The target was the immunity protein Imm1 from Actinomycetes.

Target sequence: MTARTSDLLRSNDIDVRQLTPDVDLVDAIRQLSQDPELGCPWSWTLSSLRDDLPWYEQPALSVGVRDAETGALAWQDQPPMVPANGTNTEPVDYWLGGLHHTPMDAHTELPMELVLRAVAEYVRTGERPACVEWIAAR

Starting minibinder: SREEYRRIEFIADRMISILLRYRETRDEEELRKKIREVVEPFREEDPEDLPIFLEFLDEDDLELFLRILRQ

In silico complex, binder last:
Amino acid sequence: MTARTSDLLRSNDIDVRQLTPDVDLVDAIRQLSQDPELGCPWSWTLSSLRDDLPWYEQPALSVGVRDAETGALAWQDQPPMVPANGTNTEPVDYWLGGLHHTPMDAHTELPMELVLRAVAEYVRTGERPACVEWIAAR
Amino acid sequence: SREEYRRIEFIADRMISILLRYRETRDEEELRKKIREVVEPFREEDPEDLPIFLEFLDEDDLELFLRILRQ
């Protein structure tokens, strides 16, 4: 992982439209998921800002990494959305950019392979990932 | 209403993310612009909602928000 990519992952909010070709966000997140010295679960807010919305109305994708097998997703919108098959029954601890304690809601944890697939789709489309079945958060 | 409260909460969460980013970037001009942009609709359309929005900010975030807003 390059120093530039490592610095990006220490940010809590990543605009996927600003990614340069030398940054492979999906691969970087996968590498973190496989790092035995990760220390704590990390998360990020991924955005793809729409010109037709004010910044405070923008949807975003919350992405979390716990380990090689488990991560998390949430869709920040009105209403907020979570995966239909998320496995945690309670909120779980995550740290934005590996630093700021910011729990993920109940029903957000998923197999890491699906999390990575959703991130890849979001980077490509800027839209809510269709590979996940979403339901309104409770 | 409950839906209006959730909308205000969503907007506040967006602002909390901006305040967190400011602590990394220290881009005061960008923060001031965004604070003005979020406050203006409250002041013009729903002034009763602004106190509710502010209640979502913790003490440190509120202090920063108000300091910048007064500029």

All structures and binding effects described here were computed, and none was measured.

## Step 1: F10R and P47I

F10, in the binder's first helix, lay against target E57, Q76, D77 and Q78, while P47, in the third helix, had no lasting contact. At first pass, the mutations seemed to hurt predicted binding badly, and the starting sequence remained the working design.

R10 touched only target P80, and I47 stayed out of the interface. A flexible, charged chain probably replaced the flat ring poorly, although losing the proline may also have mattered.

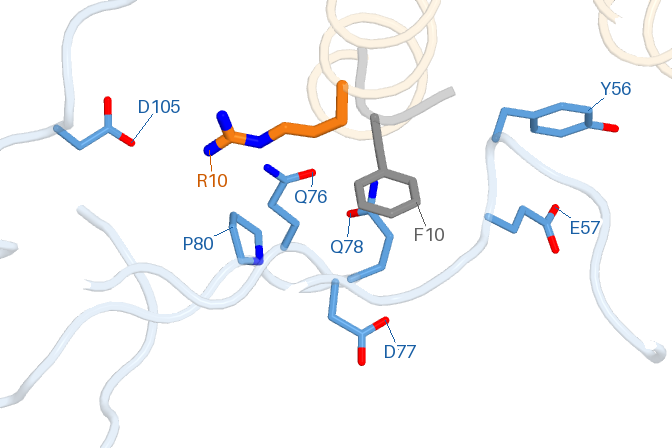
F10R near target E57, Q76, D77, Q78 and P80, with the old side chain gray, the new one orange and target residues blue. Here and below, any dashes link polar atoms that lie close in one sampled model; some don't hold up in repeat predictions, and the text doesn't count them.

## Step 2: I18L, L20Q and R21N

Further along the first helix, I18 touched target W55, L20 rested on N12 and H100, and R21 grazed N12 and D13. Here the mutations kept predicted binding about steady, and they were not retained.

L18 still met W55, Q20 still met H100, and N21 hydrogen-bonded to target N12 and D13. This polar patch apparently tolerated amides without rewarding them.

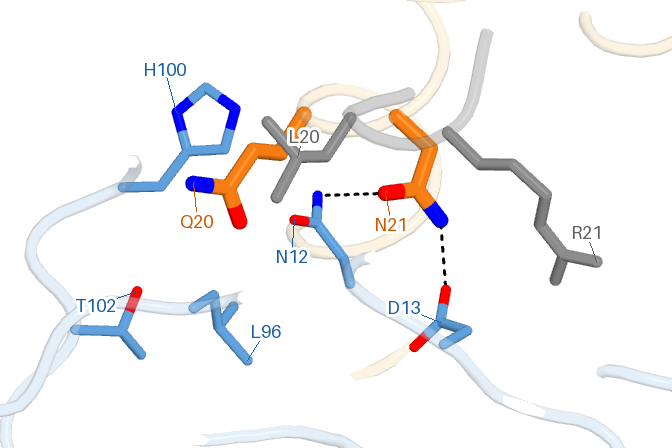
L20Q and R21N near target N12, D13 and H100.

## Step 3: I11E, L20Y and V38L

Binder I11 touched target Y56, L20 touched N12 and H100, and V38, in the second helix, lay against W55 and Y56. According to the prediction, the mutations made the binder far worse at holding the target, and they were dropped.

The variant could not be placed reliably. A carboxylate beside Y56 may have been costly, as may the added bulk at 20 and 38.

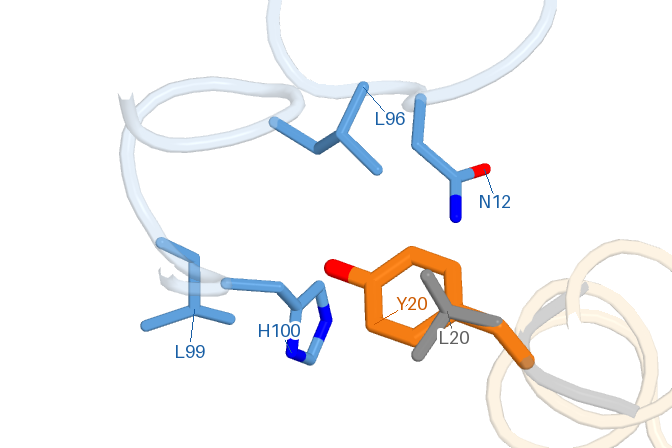
L20Y near target N12 and H100, with the variant laid onto the earlier design's pose.

## Step 4: M15W, L20Q and V38D

Binder M15 and V38 both touched target W55, with V38 also reaching Y56, while L20 lay by N12 and H100. The changes appeared to do great harm to modelled binding and were discarded.

Again the position of the binder was uncertain. Since L20Q had been tolerated in step 2, crowding by W15 or the charge of D38 beside the target's aromatic rings seemed likelier causes.

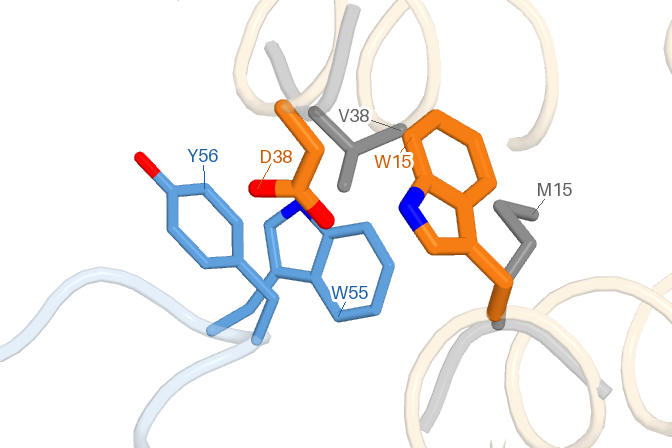
V38D and M15W beside target W55 and Y56.

## Step 5: F10Y and L20Q

The binder's F10 ring spanned target E57 and Q76 through Q78, and L20 met N12 and H100. Here the pair lowered predicted binding, leaving the working design unchanged.

Y10 retained only D77, and Q20 hydrogen-bonded to the backbone of target H101. Binder R7 gained a salt bridge with E57, but R14 lost its hydrogen bond to Q76, and E37 its bond to W55. The added hydroxyl may have made the ring too long for its site.

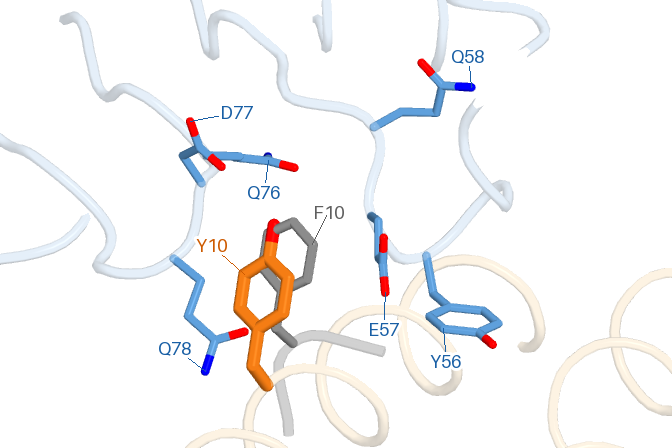
F10Y near target E57, Q76, D77 and Q78.

## Step 6: R7K, F10K and I18E

Binder R7 brushed target Q78, F10 sat against E57 and Q76 through Q78, and I18 touched W55. The prediction left the mutated binder much less able to hold the target, and the set was rejected.

No dependable binding geometry emerged. Exchanging hydrophobic residues for charged ones at 10 and 18 plausibly removed packing that the interface needed.

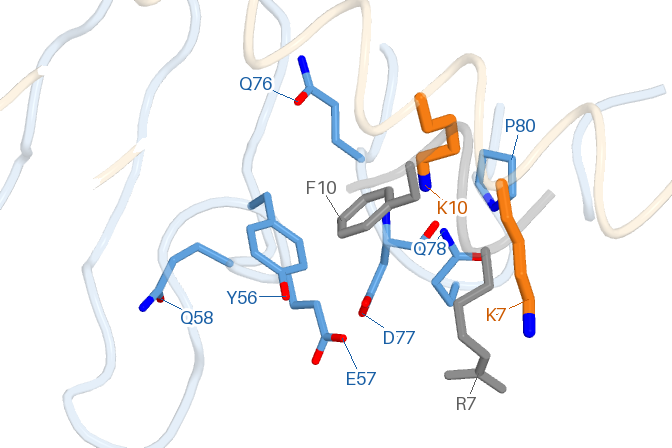
F10K and R7K near target E57, Q76, D77 and Q78.

## Step 7: R6Q and F10H

Binder R6 only skimmed target R138, while F10 occupied the site by E57 and Q76 through Q78. The pair seemed to help predicted binding, and both mutations entered the working design.

H10 kept E57, Q76 and D77 and added a hydrogen bond to the Q58 backbone. Q6 lightly touched Q78 through P80, and binder R7 settled against Q78. A compact ring able to hydrogen-bond probably suited this polar site better than the longer side chains tried earlier, though R6Q may have contributed.

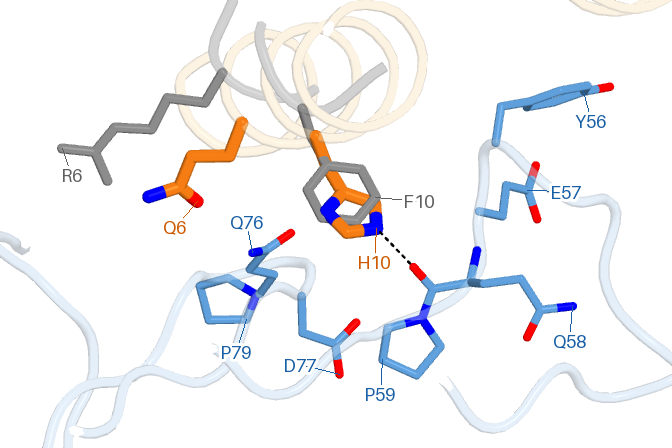
F10H and R6Q near target E57, Q58, Q76, D77 and P79.

## Step 8: R7T and R21Y

Binder R7 now rested on target Q78, and R21 grazed N12 and D13. Here the mutations sharply lowered predicted binding, and neither was kept.

T7 still touched Q78 and even hydrogen-bonded to it, while Y21 found no stable partner. These contacts did not explain so large a drop.

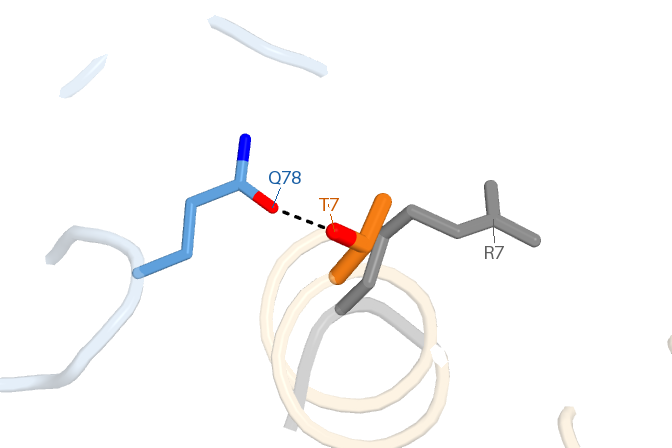
R7T beside target Q78.

## Step 9: D13N, E37D and P41Y

The binder's own D13 had no persistent contact. In the second helix, E37 hydrogen-bonded to target W55, and P41 lay just within reach of Y56. According to the prediction, the mutations made the binder better at holding the target, and all were carried forward.

D37 both hydrogen-bonded to W55 and lay against it, Y41 met Y56, and N13 remained unengaged. Binder R2 and H10 gained hydrogen bonds to the backbones of target R138 and E57, respectively. Fuller enclosure of the aromatic pair was a plausible cause, though no mutation was tested alone.

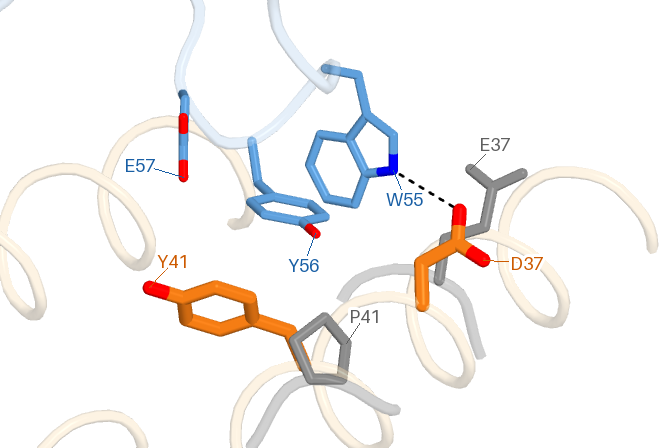
E37D and P41Y beside target W55 and Y56.

## Step 10: Q6R and E55S

Binder Q6 touched target P79, while binder E55, in the third helix, lay outside the interface. The pair appeared to weaken modelled binding greatly and was set aside.

R6 formed a salt bridge with target D105 and touched A137, while S55 stayed unengaged. Binder H10 lost its hold on E57 and the Q58 backbone. The contacts left the cause unclear, and an indirect effect of E55S was possible.

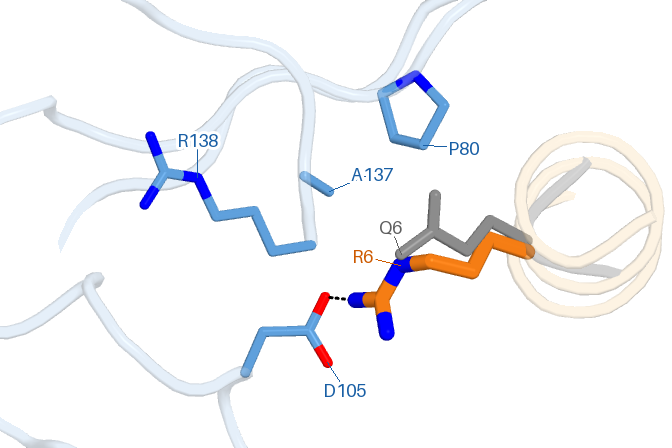
Q6R near target D105, A137 and R138, with the old binder laid onto the new pose.

## Step 11: R7N, R14L and M15I

Binder R7 touched target Q78, R14 lay along W55 and Y56 while hydrogen-bonding to Q76, and M15 touched W55. Here predicted binding fell steeply, and the working design stood.

The variant had no well-defined placement. Leucine could offer nonpolar surface but none of arginine's hydrogen bonds, making R14L a reasonable, though unisolated, suspect.

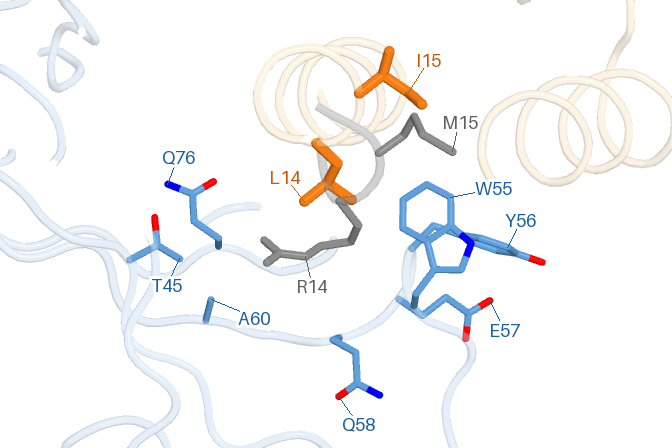
R14L and M15I near target W55, Y56 and Q76.

## Step 12: Q6R, E9R and L20D

Binder Q6 touched target P79, E9 had no regular partner, and L20 rested on N12 and H100. The prediction showed a binder better able to hold the target, and this variant became the working design.

The pose shifted. R6 and R9 both formed salt bridges with target D105, and R6 also lay against P80, A137 and R138, hydrogen-bonding to the R138 backbone. D20 hydrogen-bonded to N12 and H100. Binder E3 reached P79 and P80 and I11 reached W55, while H10 let go of E57.

Since Q6R had not sufficed in step 10, the gain probably depended on its companions. E9R replaced a negative charge with a positive one near D105, and L20D supplied an acceptor to a polar patch.

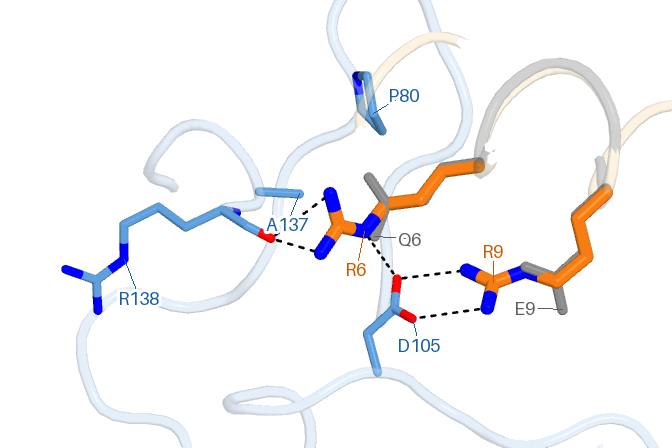
Q6R and E9R near target P80, D105, A137 and R138, with the old binder laid onto the new pose.

## Step 13: R14K and V38I

In the shifted pose, binder R14 formed a salt bridge with target D13, hydrogen-bonded to S47 and touched T45 and W55. V38 lay against W55 and Y56. The mutations seemed to hurt predicted binding and were not adopted.

K14 kept the salt bridge, the hydrogen bond and W55, but lost T45, while I38 kept both aromatic partners. Arginine's broad, flat end may have filled the site better, or isoleucine may have been too large.

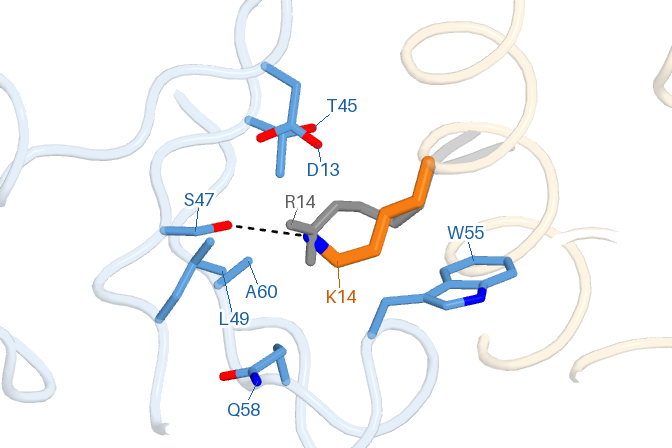
R14K near target D13, T45, S47 and W55.

## Step 14: I11Y and M15Y

Binder I11 touched target W55 and Y56, and M15 touched W55. Here the tyrosines greatly lowered predicted binding, and both were discarded.

Y11 met only Y56, and Y15 hardly reached W55. Binder R14 lost target T45, S17 lost its hydrogen bond to N12, and V38 lost Y56. The bulky rings probably disrupted a close fit around the target's own rings.

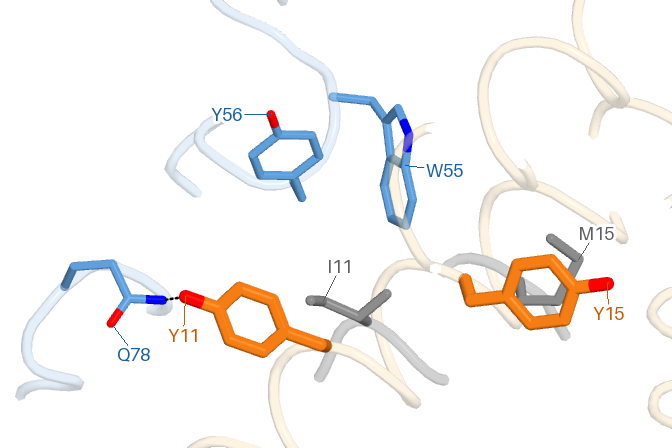
I11Y and M15Y beside target W55 and Y56.

## Step 15: R14D, I16A and V38Y

Binder R14 engaged target D13, T45, S47 and W55, I16 touched H100, and V38 touched W55 and Y56. According to the prediction, the mutations made the binder far worse at holding the target, so none was retained.

The complex could not be modelled with confidence. D14 would have faced the like charge of target D13, A16 offered H100 less surface, and Y38 risked crowding. Any of these could have contributed.

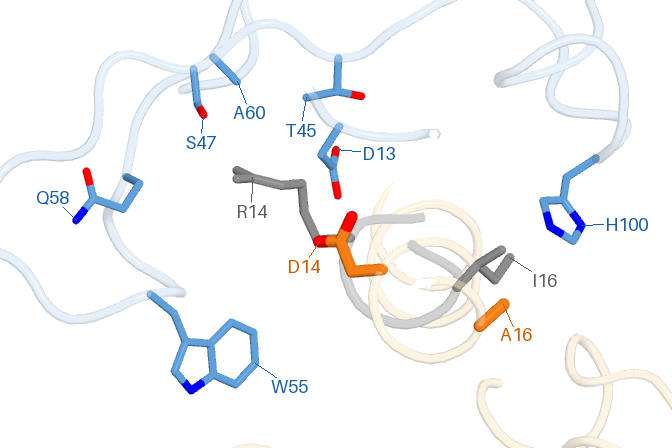
R14D and I16A near target D13, T45, S47, W55 and H100.

## Step 16: R6K, R9K and N13Y

Binder R6 and R9 paired with target D105, with R6 also touching P80, A137 and R138, while N13 skimmed L96 and T102. The set seemed about neutral for predicted binding and was not carried forward.

Both lysines preserved the salt bridges, and K6 kept the hydrogen bond to the R138 backbone. Y13 touched target T102 and hydrogen-bonded to the P103 backbone. Positive charge probably mattered more here than exact shape, although Y13 could have masked a loss.

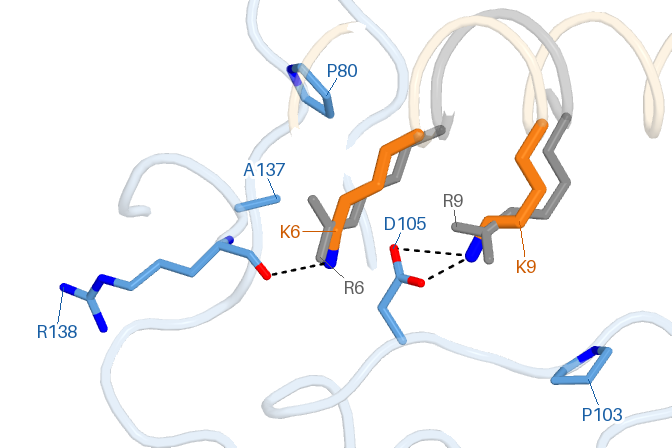
R6K and R9K near target D105, A137 and R138.

## What the target wanted

The best design came from step 12 and was predicted to bind far better than the start, with a confidently modelled interface. It carried E9R, F10H, D13N, L20D, E37D and P41Y, with position 6 restored to arginine.

Final sequence: SREEYRRIRHIANRMISILDRYRETRDEEELRKKIRDVVEYFREEDPEDLPIFLEFLDEDDLELFLRILRQ

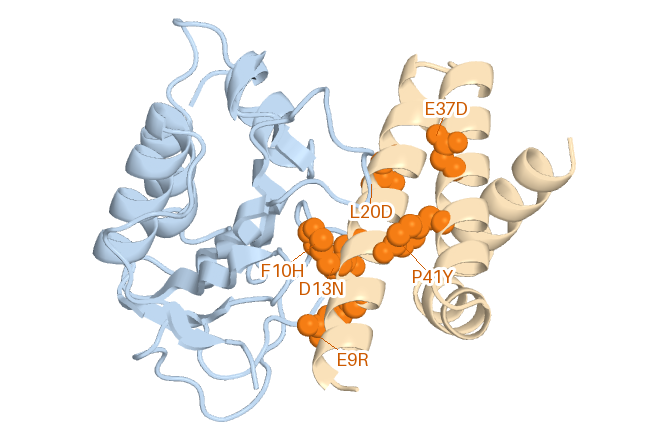
The final complex, with the target pale blue, the binder pale orange and side chains that differ from the start as orange spheres.

The predictions favored a nonpolar cradle for target W55 and Y56, built from binder I11, M15, I18 and V38 and edged by K34 and Y41. Around it they favored arginine at binder position 14 for target D13, T45 and S47, positive residues at 6 and 9 for D105, and arginine at 7 against Q78. A compact histidine at 10 suited the site by Q76, and aspartate at 20 suited N12 and H100.

They disfavored charged residues at binder positions 11, 18 and 38, large rings at 11, 15 and 38, longer side chains at 10, and replacement of R14. Because mutations always came in groups, each of these preferences remained an inference.